# Designing a nanobody against a bacterial CYTH domain-containing protein

The target, a bacterial CYTH domain-containing protein: MEIERKFLVLNDDFKAKATAVHNIIQAYLVADERCTVRIRLCNDEAYLTIKGKTNEGGLSRSEYEYSVPFEEAKEMLTLCLPGYIMKQRYCVPHKGHVWEVDVFEGRHKGLVIAEVELATEDESIELPDWIGNEVTGDKRYYNSFIAGIQK

The starting nanobody, numbered sequentially rather than by an antibody scheme: DVQLVESGGGLVQPGGSLRLSCAASGRTSNVITMGWFRQAPGKEREFIGAIRWGGSTTYYAVSEKGRFTISRDNSKNTLYLQMNSLRPEDTAVYYCAARRTTRLYIPEGRVDYWGQGTLVTVSS

Structure prediction before any mutation:
């Protein structure tokens, strides 16, 4: 189970506060309302991820992840639906949580989305001052929508 | 299921070093990220850091400033925590944790498998 909140950002102050940056390329074998199947390259690692439908509150969805051989994952990307996502993920600690701030590249350049994983749906968090409007549950900000697969 | 067994705890003098081990067994193909927590007497359990099990990518909590190193040995299915320059405030029970997700930060409530813990005491 994945529990998270999503936000837009006000500025790029998060970059100076980040403790790690990862390069991500991903695409989807399956992308529909009930299920997504994603191949992701993250630096020199590769993963297959299956996610279920987001709950009514917009915070939670089933998640199953598997490590896959990197060279096989590159081949599997050629089987995916058209529409790749390329982004840098900044890991930013703040007040007991770690924020993942995705800076999109390529045809989505300019888009920045911050995510924070929660232990429970009602967990309180302290928002960094660079965080903007919450977009949790807004399907326009799901990676599968951004990739141009779901409409 | 996945079973996690920590070892290597004990008594050590300030300034000393200690290496903790966590042996993973069972259905370990489910394990994507592993990490360490600790709980000092009278305190909440705190996250130390994690490593992706299929690679070498690590993440550390800011407070440890290079004294602790997380590593793994695939041939032994074992996670390690190397602790250097130990201080009395490092006295705690140290726990191994595993997740079925790629996120390197591990909220305590989102751990999929816990070890039983191993005690580290830093005292003269």
């Amino acid at each position: 189970m994945e529990i998270e909140r999503k936000f837009l950002v006000l500025n790029d102050d998060f970059k100076a506060k980040a403790t790690a940056v990862h390069n991500i390329i991903q695409a989807y074998l399956v992308a529909d309302e009930r299920c997504t199947v994603r191949i992701r390259l993250c630096n020199d690692e590769a993963y297959l991820t299956i996610k279920g439908k987001t709950n009514e509150g917009g915070l939670s969805r089933s998640e199953y992840e598997y490590s896959v051989p990197f060279e096989e994952a590159k081949e599997m990307l050629t089987l995916c639906l058209p529409g790749y996502i390329m982004k840098q993920r900044y890991c930013v600690p703040h007040k007991g949580h770690v924020w993942e701030v995705d800076v999109f590249e390529g045809r989505h350049k300019g888009l920045v989305i911050a995510e924070v994983e929660l232990a429970t749906e009602d967990e309180s968090i302290e928002l960094p001052d660079w965080i903007g409007n919450e977009v949790t549950g807004d399907k326009r900000y799901y990676n599968s929508f951004i990739a141009g697969i779901q409409k | 299921d996945v079973q996690l067994v920590e070892s290597g705890g004990g008594l050590v003098q300030p300034g000393g070093s200690l290496r903790l081990s966590c042996a993973a067994s069972g259905r370990t193909s489910n394990v994507i990220t592993m990490g360490w927590f600790r709980q000092a007497p009278g305190k909440e359990r705190e996250f130390i850091g994690a490593i992706r099990w299929g690679g070498s990518t690590t993440y550390y909590a800011v407070s440890e400033k290079g004294r602790f190193t997380i590593s793994r040995d695939n041939s032994k299915n074992t996670l390690y925590l190397q602790m250097n320059s130990l201080r009395p405030e490092d006295t705690a029970v140290y726990y191994c944790a595993a997740r079925r997700t790629t996120r390197l930060y591990i909220p305590e409530g989102r751990v999929d498998y816990w070890g039983q813990g191993t005690l580290v005491t830093v005292s003269s």

All structures and binding outcomes described here were computed, not measured.

Round 1. The first swaps were I32L and G55S. The binder's Ile32, in CDR1, rested against the target's Tyr47, Glu65 and Tyr66, while Gly55, in CDR2, grazed target Glu45. Of the starting design and this variant, the better predicted binder was the starting design, which remained the running best. The variant could not be placed reliably on the target, so no contacts explained the loss.

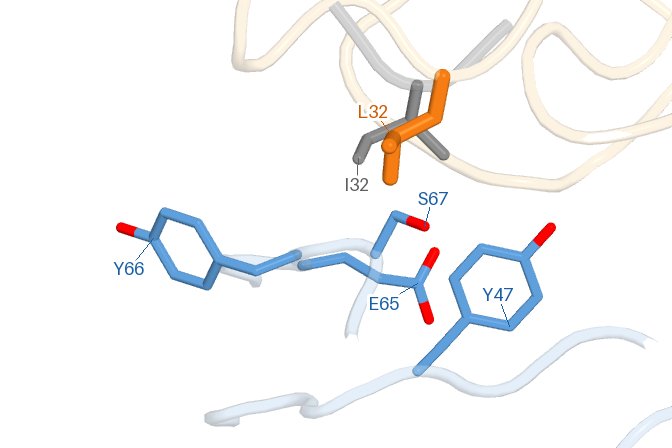
I32L, with the old side chain in gray, the new one in orange, and target Tyr47, Glu65, Tyr66 and Ser67 in blue. The close-ups each come from a single predicted structure, whose polar contacts are dashed; only those that persist from model to model count as bonds in the text.

Round 2. I32L was next paired with Y105F in CDR3, where Tyr105 lay against target Val98 and hydrogen-bonded to the backbone of target Gly96. Grafting the pair onto the running best left its predicted grip about the same, and neither was kept. Leu32 traded target Tyr47 for Ser67, while Phe105, lacking the hydroxyl, lost the hydrogen bond and lay against target His97 and Val98. Leucine's apparent acceptability here cast suspicion on G55S in round 1.

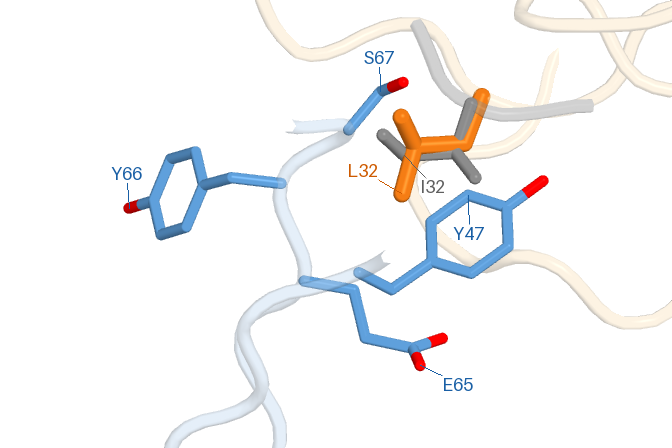
I32L beside target Tyr47, Glu65, Tyr66 and Ser67.

Round 3. Y59E and R110Y came together. The binder's Tyr59 leaned on target Val98. Its Arg110 formed a salt bridge with target Glu117, hydrogen-bonded to the backbone of Met1, and nestled among Met1, Ile3, Leu118 and Ala119. When these swaps were introduced, predicted binding declined sharply, and both were dropped. No dependable binding arrangement emerged, but removing a positive charge while adding a negative one probably suited this glutamate-rich site poorly.

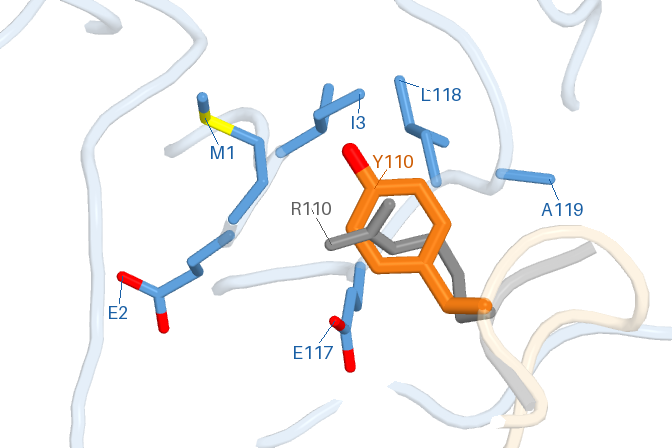
R110Y beside target Met1, Ile3, Glu117, Leu118 and Ala119.

Round 4. T102D and R103K changed adjacent CDR3 residues. Thr102 touched target Tyr47 and hydrogen-bonded to Glu65, while Arg103 formed salt bridges with target Glu2, Glu4, Glu100, Glu115 and Glu117. The running best was predicted to be by far the better binder of the two, and it stayed. The variant's placement was uncertain. Aspartate may have repelled target Glu65, and lysine may have spanned the acidic cluster less well than arginine's broad guanidinium group.

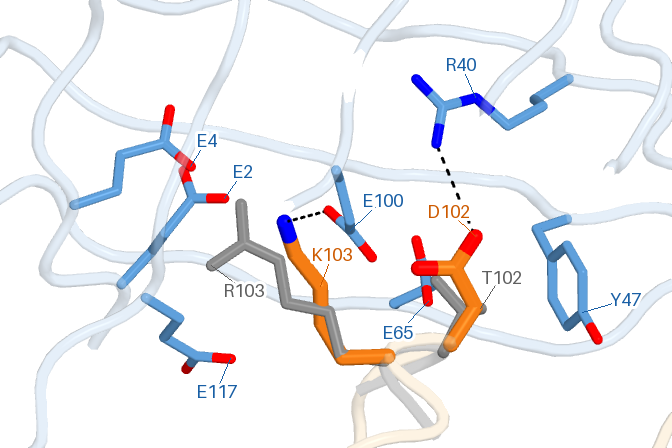
R103K and T102D among target Glu2, Glu4, Tyr47, Glu65, Glu100 and Glu117.

Round 5. This round combined I32L, T102H, L104I and R110K. The binder's Ile32 and Thr102 shared target Tyr47 and Glu65, Leu104 brushed target His22, and Arg110 paired with target Glu117. Grafting the swaps on improved the predicted grip, and all four entered the running best. Leu32 added target Ser67. His102 kept threonine's partners and also reached target Arg40, with a hydrogen bond. Ile104 stayed peripheral, and Lys110 held the target's Met1 backbone but lost the salt bridge. Histidine's larger polar ring plausibly helped, although no swap was isolated.

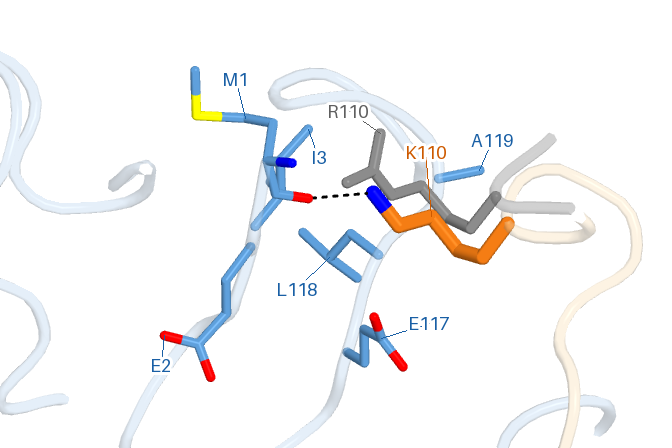
R110K beside target Met1, Ile3, Glu117, Leu118 and Ala119.

Round 6. The swaps were N30S, G55S, R103K and K110A. Asn30 and Gly55 skimmed target Tyr66 and Glu45, respectively, Arg103 engaged the acidic cluster, and Lys110 touched target Met1, Glu117 and Ala119. With these introduced, predicted binding declined, and none was kept. Ser30 had no steady partner, Ser55 hydrogen-bonded to target Glu45, and Lys103 preserved the salt bridges. Ala110 gave up nearly all of lysine's contacts, one possible source of the loss.

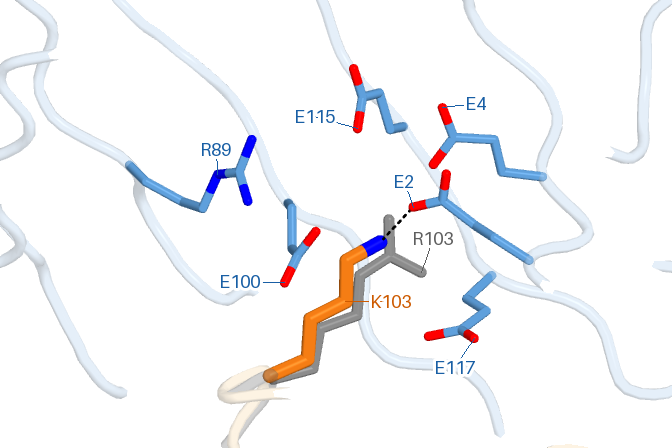
R103K among target Glu2, Glu4, Arg89, Glu100, Glu115 and Glu117.

Round 7. Next came G55H, H102K, Y105K and K110M. Gly55 sat near target Glu45, His102 bonded to target Arg40 and Glu65, Tyr105 covered target Val98, and Lys110 held the target's Met1 backbone. Between this variant and the running best, the predictions strongly favored keeping the running best. The new contacts could not be established. Lys102 may have been repelled by target Arg40, and Lys105 offered no ring to cover the valine.

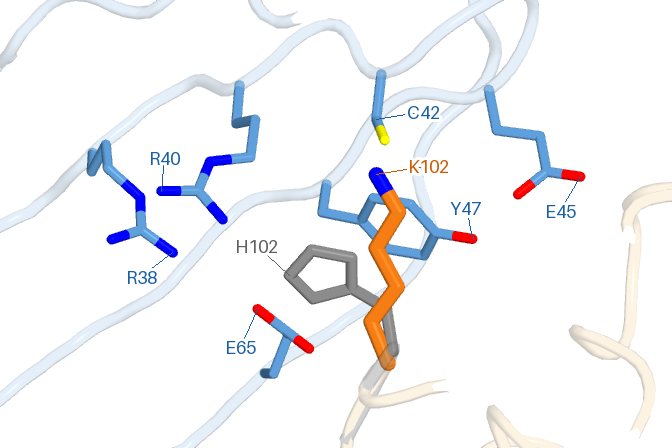
H102K, overlaid on the earlier design's pose, near target Arg38, Arg40, Tyr47 and Glu65.

Round 8. R52H and R100K replaced two binder arginines. Arg52 formed a salt bridge with target Glu45, whereas Arg100 only grazed target Glu65. Grafting them on left the modelled grip essentially unchanged, so the running best stood. His52 hydrogen-bonded to target Glu45 and Tyr47, perhaps compensating for the lost salt bridge, and Lys100 remained marginal.

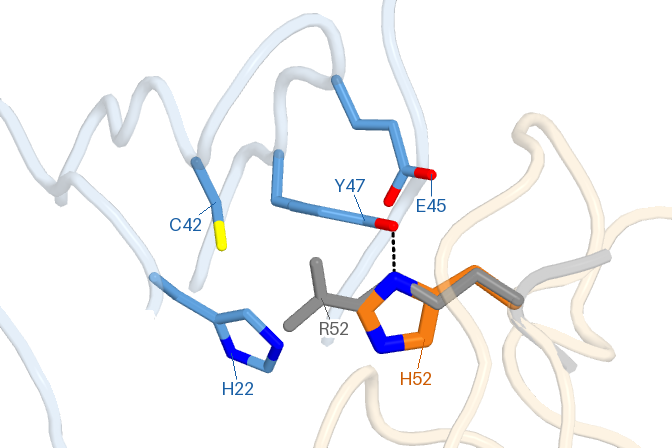
R52H beside target His22, Cys42, Glu45 and Tyr47.

Round 9. I104S and G109V altered CDR3 residues in light contact with target His22 and Ala119, respectively. When they were introduced, computed binding declined, and both were discarded. Ser104 just reached target Cys91, and Val109 settled against target Ala119. Elsewhere, Thr101 lost its hydrogen bond to target Glu65 and Lys110 its contact with target Glu117, suggesting that the loop had shifted unfavorably.

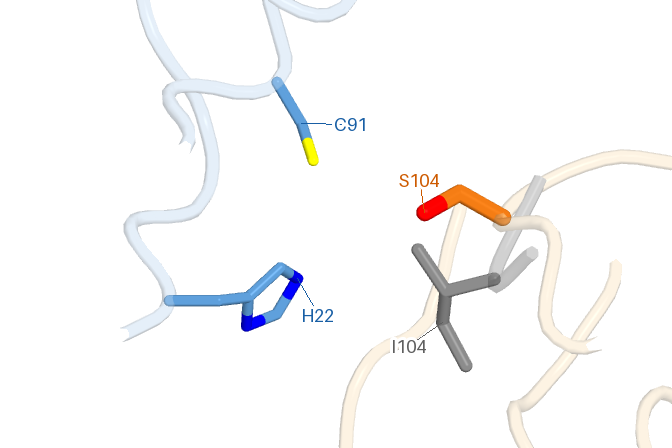
I104S beside target His22 and Cys91.

Round 10. R99Q, T101Q, R103Q and G109N put amides into CDR3. Arg99 had paired with target Glu117, Thr101 had bonded to target Glu65, Arg103 had bridged the acidic cluster, and Gly109 had brushed target Ala119. Of the two designs, the running best was much the better predicted binder and was retained. The variant found no convincing position, plausibly because neutral glutamines cannot replace arginine's salt bridges.

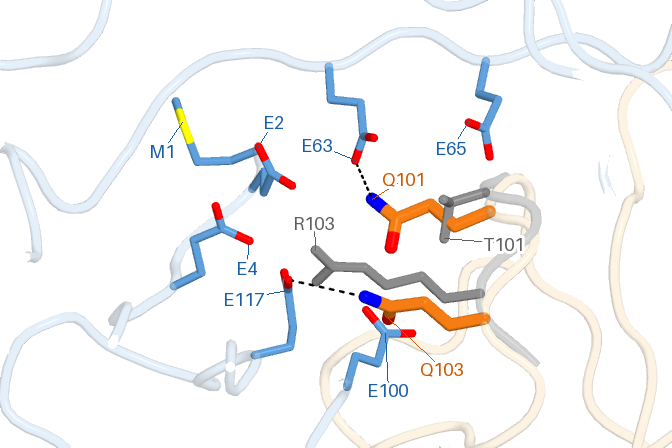
R103Q and T101Q among target Glu2, Glu4, Glu63, Glu65, Glu100 and Glu117.

Round 11. The swaps were L32P and Y59F. Leu32 lay against target Tyr47, Glu65, Tyr66 and Ser67, while Tyr59 now hydrogen-bonded to target Thr19 and touched Ala20. Grafting them on greatly loosened the predicted grip, and neither was kept. With no trustworthy complex to inspect, the cause stayed open: proline could have distorted CDR1, and phenylalanine lacked tyrosine's hydrogen-bonding hydroxyl.

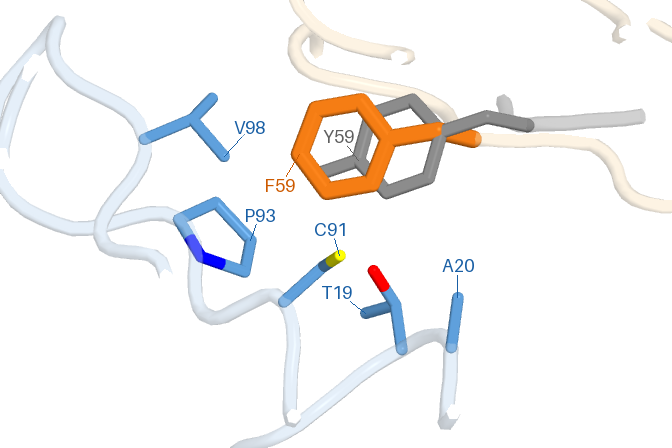
Y59F beside target Thr19, Ala20, Cys91, Pro93 and Val98.

Round 12. This round combined N30D, R52D, R100K and I104V. Arg52 paired with target Glu45, while Asn30, Arg100 and Ile104 skimmed target Tyr66, Glu65 and His22, respectively. On their introduction, predicted binding fell steeply, and the set was dropped. The variant's contacts were unresolved, but Asp52 would probably have turned attraction to target Glu45 into repulsion.

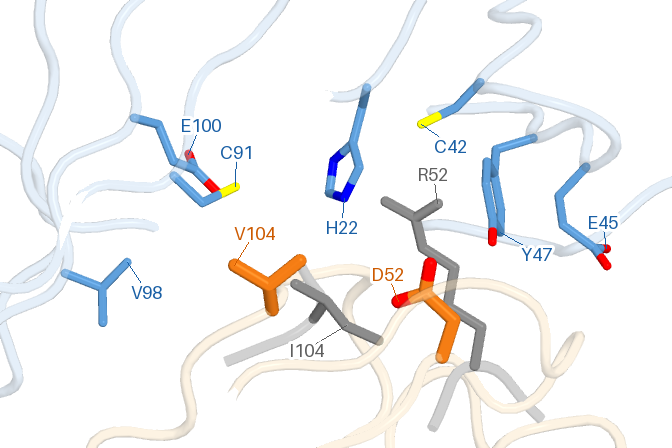
R52D and I104V near target His22, Glu45, Tyr47 and Cys91.

Round 13. G54A and P107L followed. The binder's Gly54 had no steady partner, and Pro107 only grazed target Glu117. Of the running best and the variant, the better predicted binder was the variant, so both swaps were carried forward. Ala54 lightly touched target Tyr47 and Ser67, while Leu107 lay across target Glu117, Leu118 and Ala119. Leucine's longer nonpolar side chain probably covered more surface, though its effect could not be separated from alanine's.

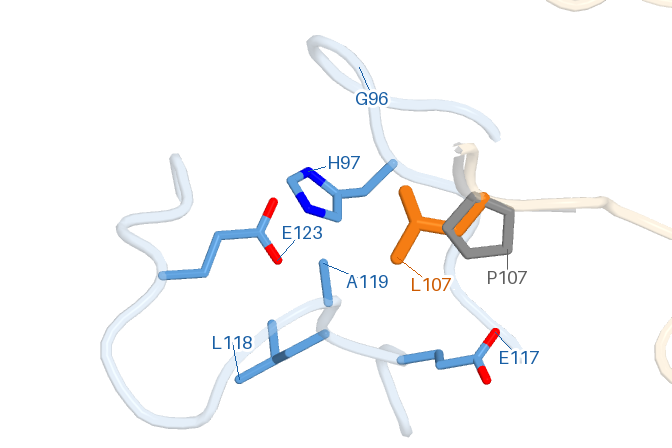
P107L beside target His97, Glu117, Leu118 and Ala119.

Round 14. L32D and Y59V changed the leucine lying on target Tyr47 and Glu65 through Ser67, and the tyrosine touching target Thr19 and Ala20. Grafting them on loosened the expected grip severely, and the running best stood. No reliable complex was obtained. Asp32 would likely have faced a like charge in target Glu65, and Val59 had no hydroxyl to offer target Thr19.

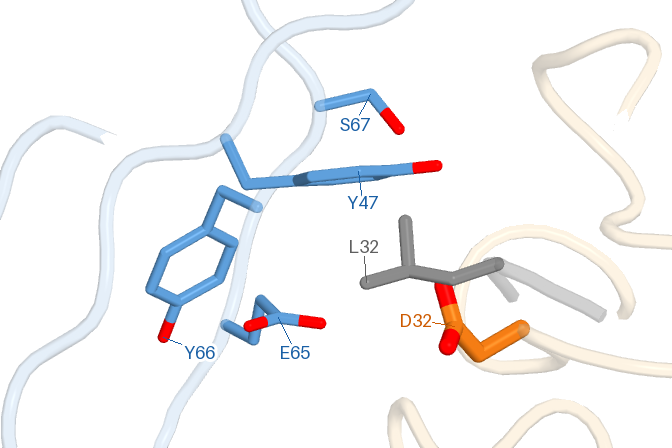
L32D beside target Tyr47, Glu65, Tyr66 and Ser67.

Round 15. The swaps were R52V, R99N, Y105W and L107R. Arg52 and Arg99 formed salt bridges with target Glu45 and Glu117, respectively, Tyr105 covered target Val98, and Leu107 spanned target Glu117 through Ala119. When they were introduced, modelled binding declined sharply, and none was kept. The variant could not be positioned with confidence. Losing both salt bridges may have outweighed anything Arg107 offered.

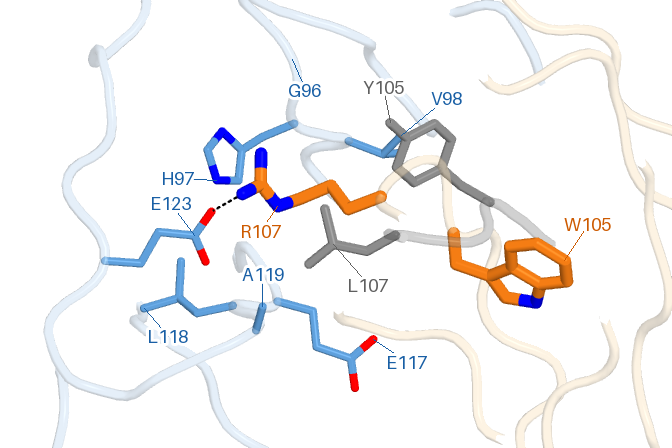
L107R and Y105W near target His97, Val98, Glu117, Leu118 and Ala119.

Round 16. M34Q was paired with T101V. The binder's Met34 made no lasting target contact, and Thr101 by now only brushed target Glu63 and Glu65. Of the two designs, the variant was predicted to bind better, and it became the running best. Val101 pressed against target Glu63, perhaps along the nonpolar stretch of its side chain. Gln34 still had no steady partner, but an indirect contribution remained possible.

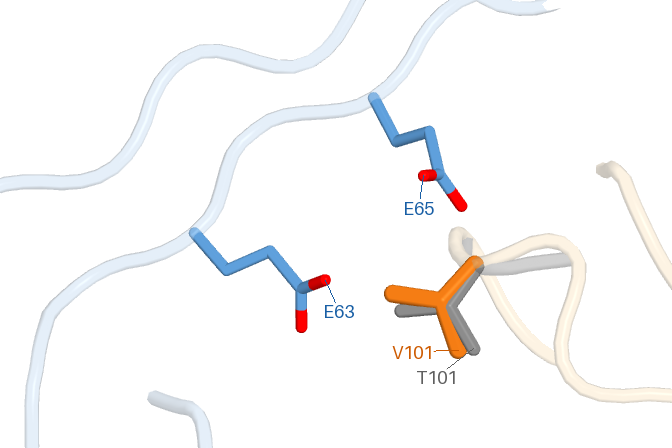
T101V beside target Glu63 and Glu65.

Round 17. G55S and T57S both fell in CDR2, where Gly55 now had no steady target contact and Thr57 hydrogen-bonded to target Glu45. Grafting them on loosened the predicted grip, and both were dropped. Ser55 took over the bond to that glutamate, which Ser57 scarcely reached. Farther away, His102 lost target Arg40, and Arg103 exchanged target Glu4 for Glu63, suggesting a costly shift in how the binder sat.

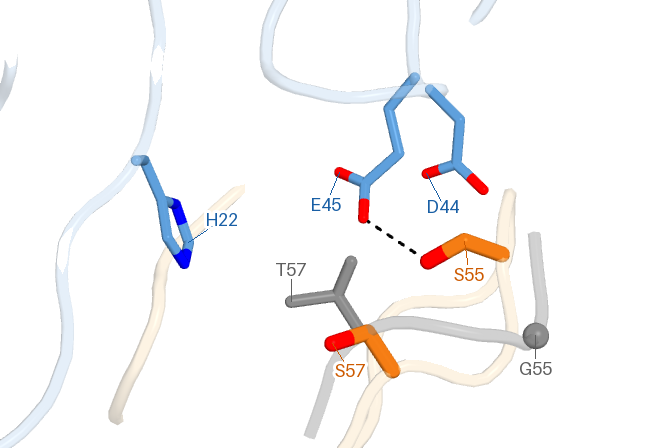
T57S and G55S beside target His22, Asp44 and Glu45.

Round 18. G55S was combined with I106L, at binder positions that both lacked steady target contacts. With these introduced, predicted binding declined greatly, and neither was kept. Leu106 remained unengaged, and Ser55 again bonded to target Glu45. Meanwhile, Thr57 lost its bond to that residue, His102 its bond to target Arg40, and Tyr59 its contact with target Ala20. The new hydrogen bond may have come at the expense of more useful ones.

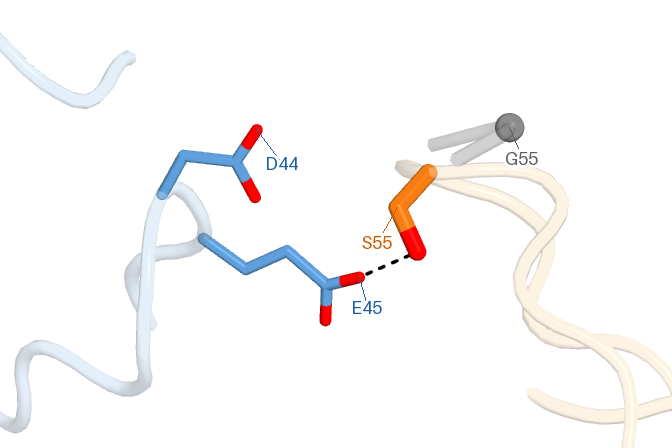
G55S beside target Asp44 and Glu45.

The best design overall came from round 16 and carried I32L, M34Q, G54A, T101V, T102H, L104I, P107L and R110K. It was predicted to bind far better than the start, with moderate confidence in its modelled interface.

Its sequence was: DVQLVESGGGLVQPGGSLRLSCAASGRTSNVLTQGWFRQAPGKEREFIGAIRWAGSTTYYAVSEKGRFTISRDNSKNTLYLQMNSLRPEDTAVYYCAARRVHRIYILEGKVDYWGQGTLVTVSS

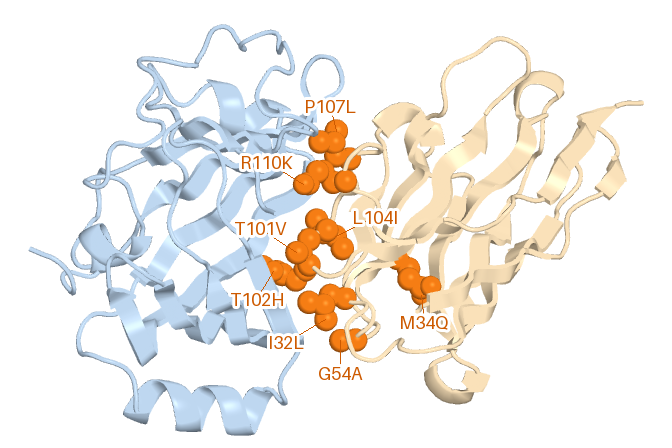
The whole final complex, with the target pale blue, the binder pale orange, and side chains that differ from the start as orange spheres.

Against this largely acidic site, the predictions favored positive charge on the binder: Arg103 among target Glu2, Glu4, Glu100 and Glu117, Arg99 beside target Glu117, and Lys110 reaching the target's Met1 backbone. They also favored polar partners for target Glu45, namely arginine or histidine at binder position 52 together with Thr57, and His102 to link target Arg40 and Glu65. Around these, the preferred design had nonpolar side chains, with Leu32 by target Tyr47 and Tyr66, Val101 on target Glu63, and Leu107 by target Leu118 and Ala119. It retained the aromatic Tyr59 by target Thr19 and Tyr105 over target Val98.

The predictions disfavored variants that added acidic residues to the binder, replaced Arg99, Arg103 or Tyr59, or gave position 55 a side chain, even one that made a new hydrogen bond. Because every swap was tested alongside others, these preferences remained inferences from combinations.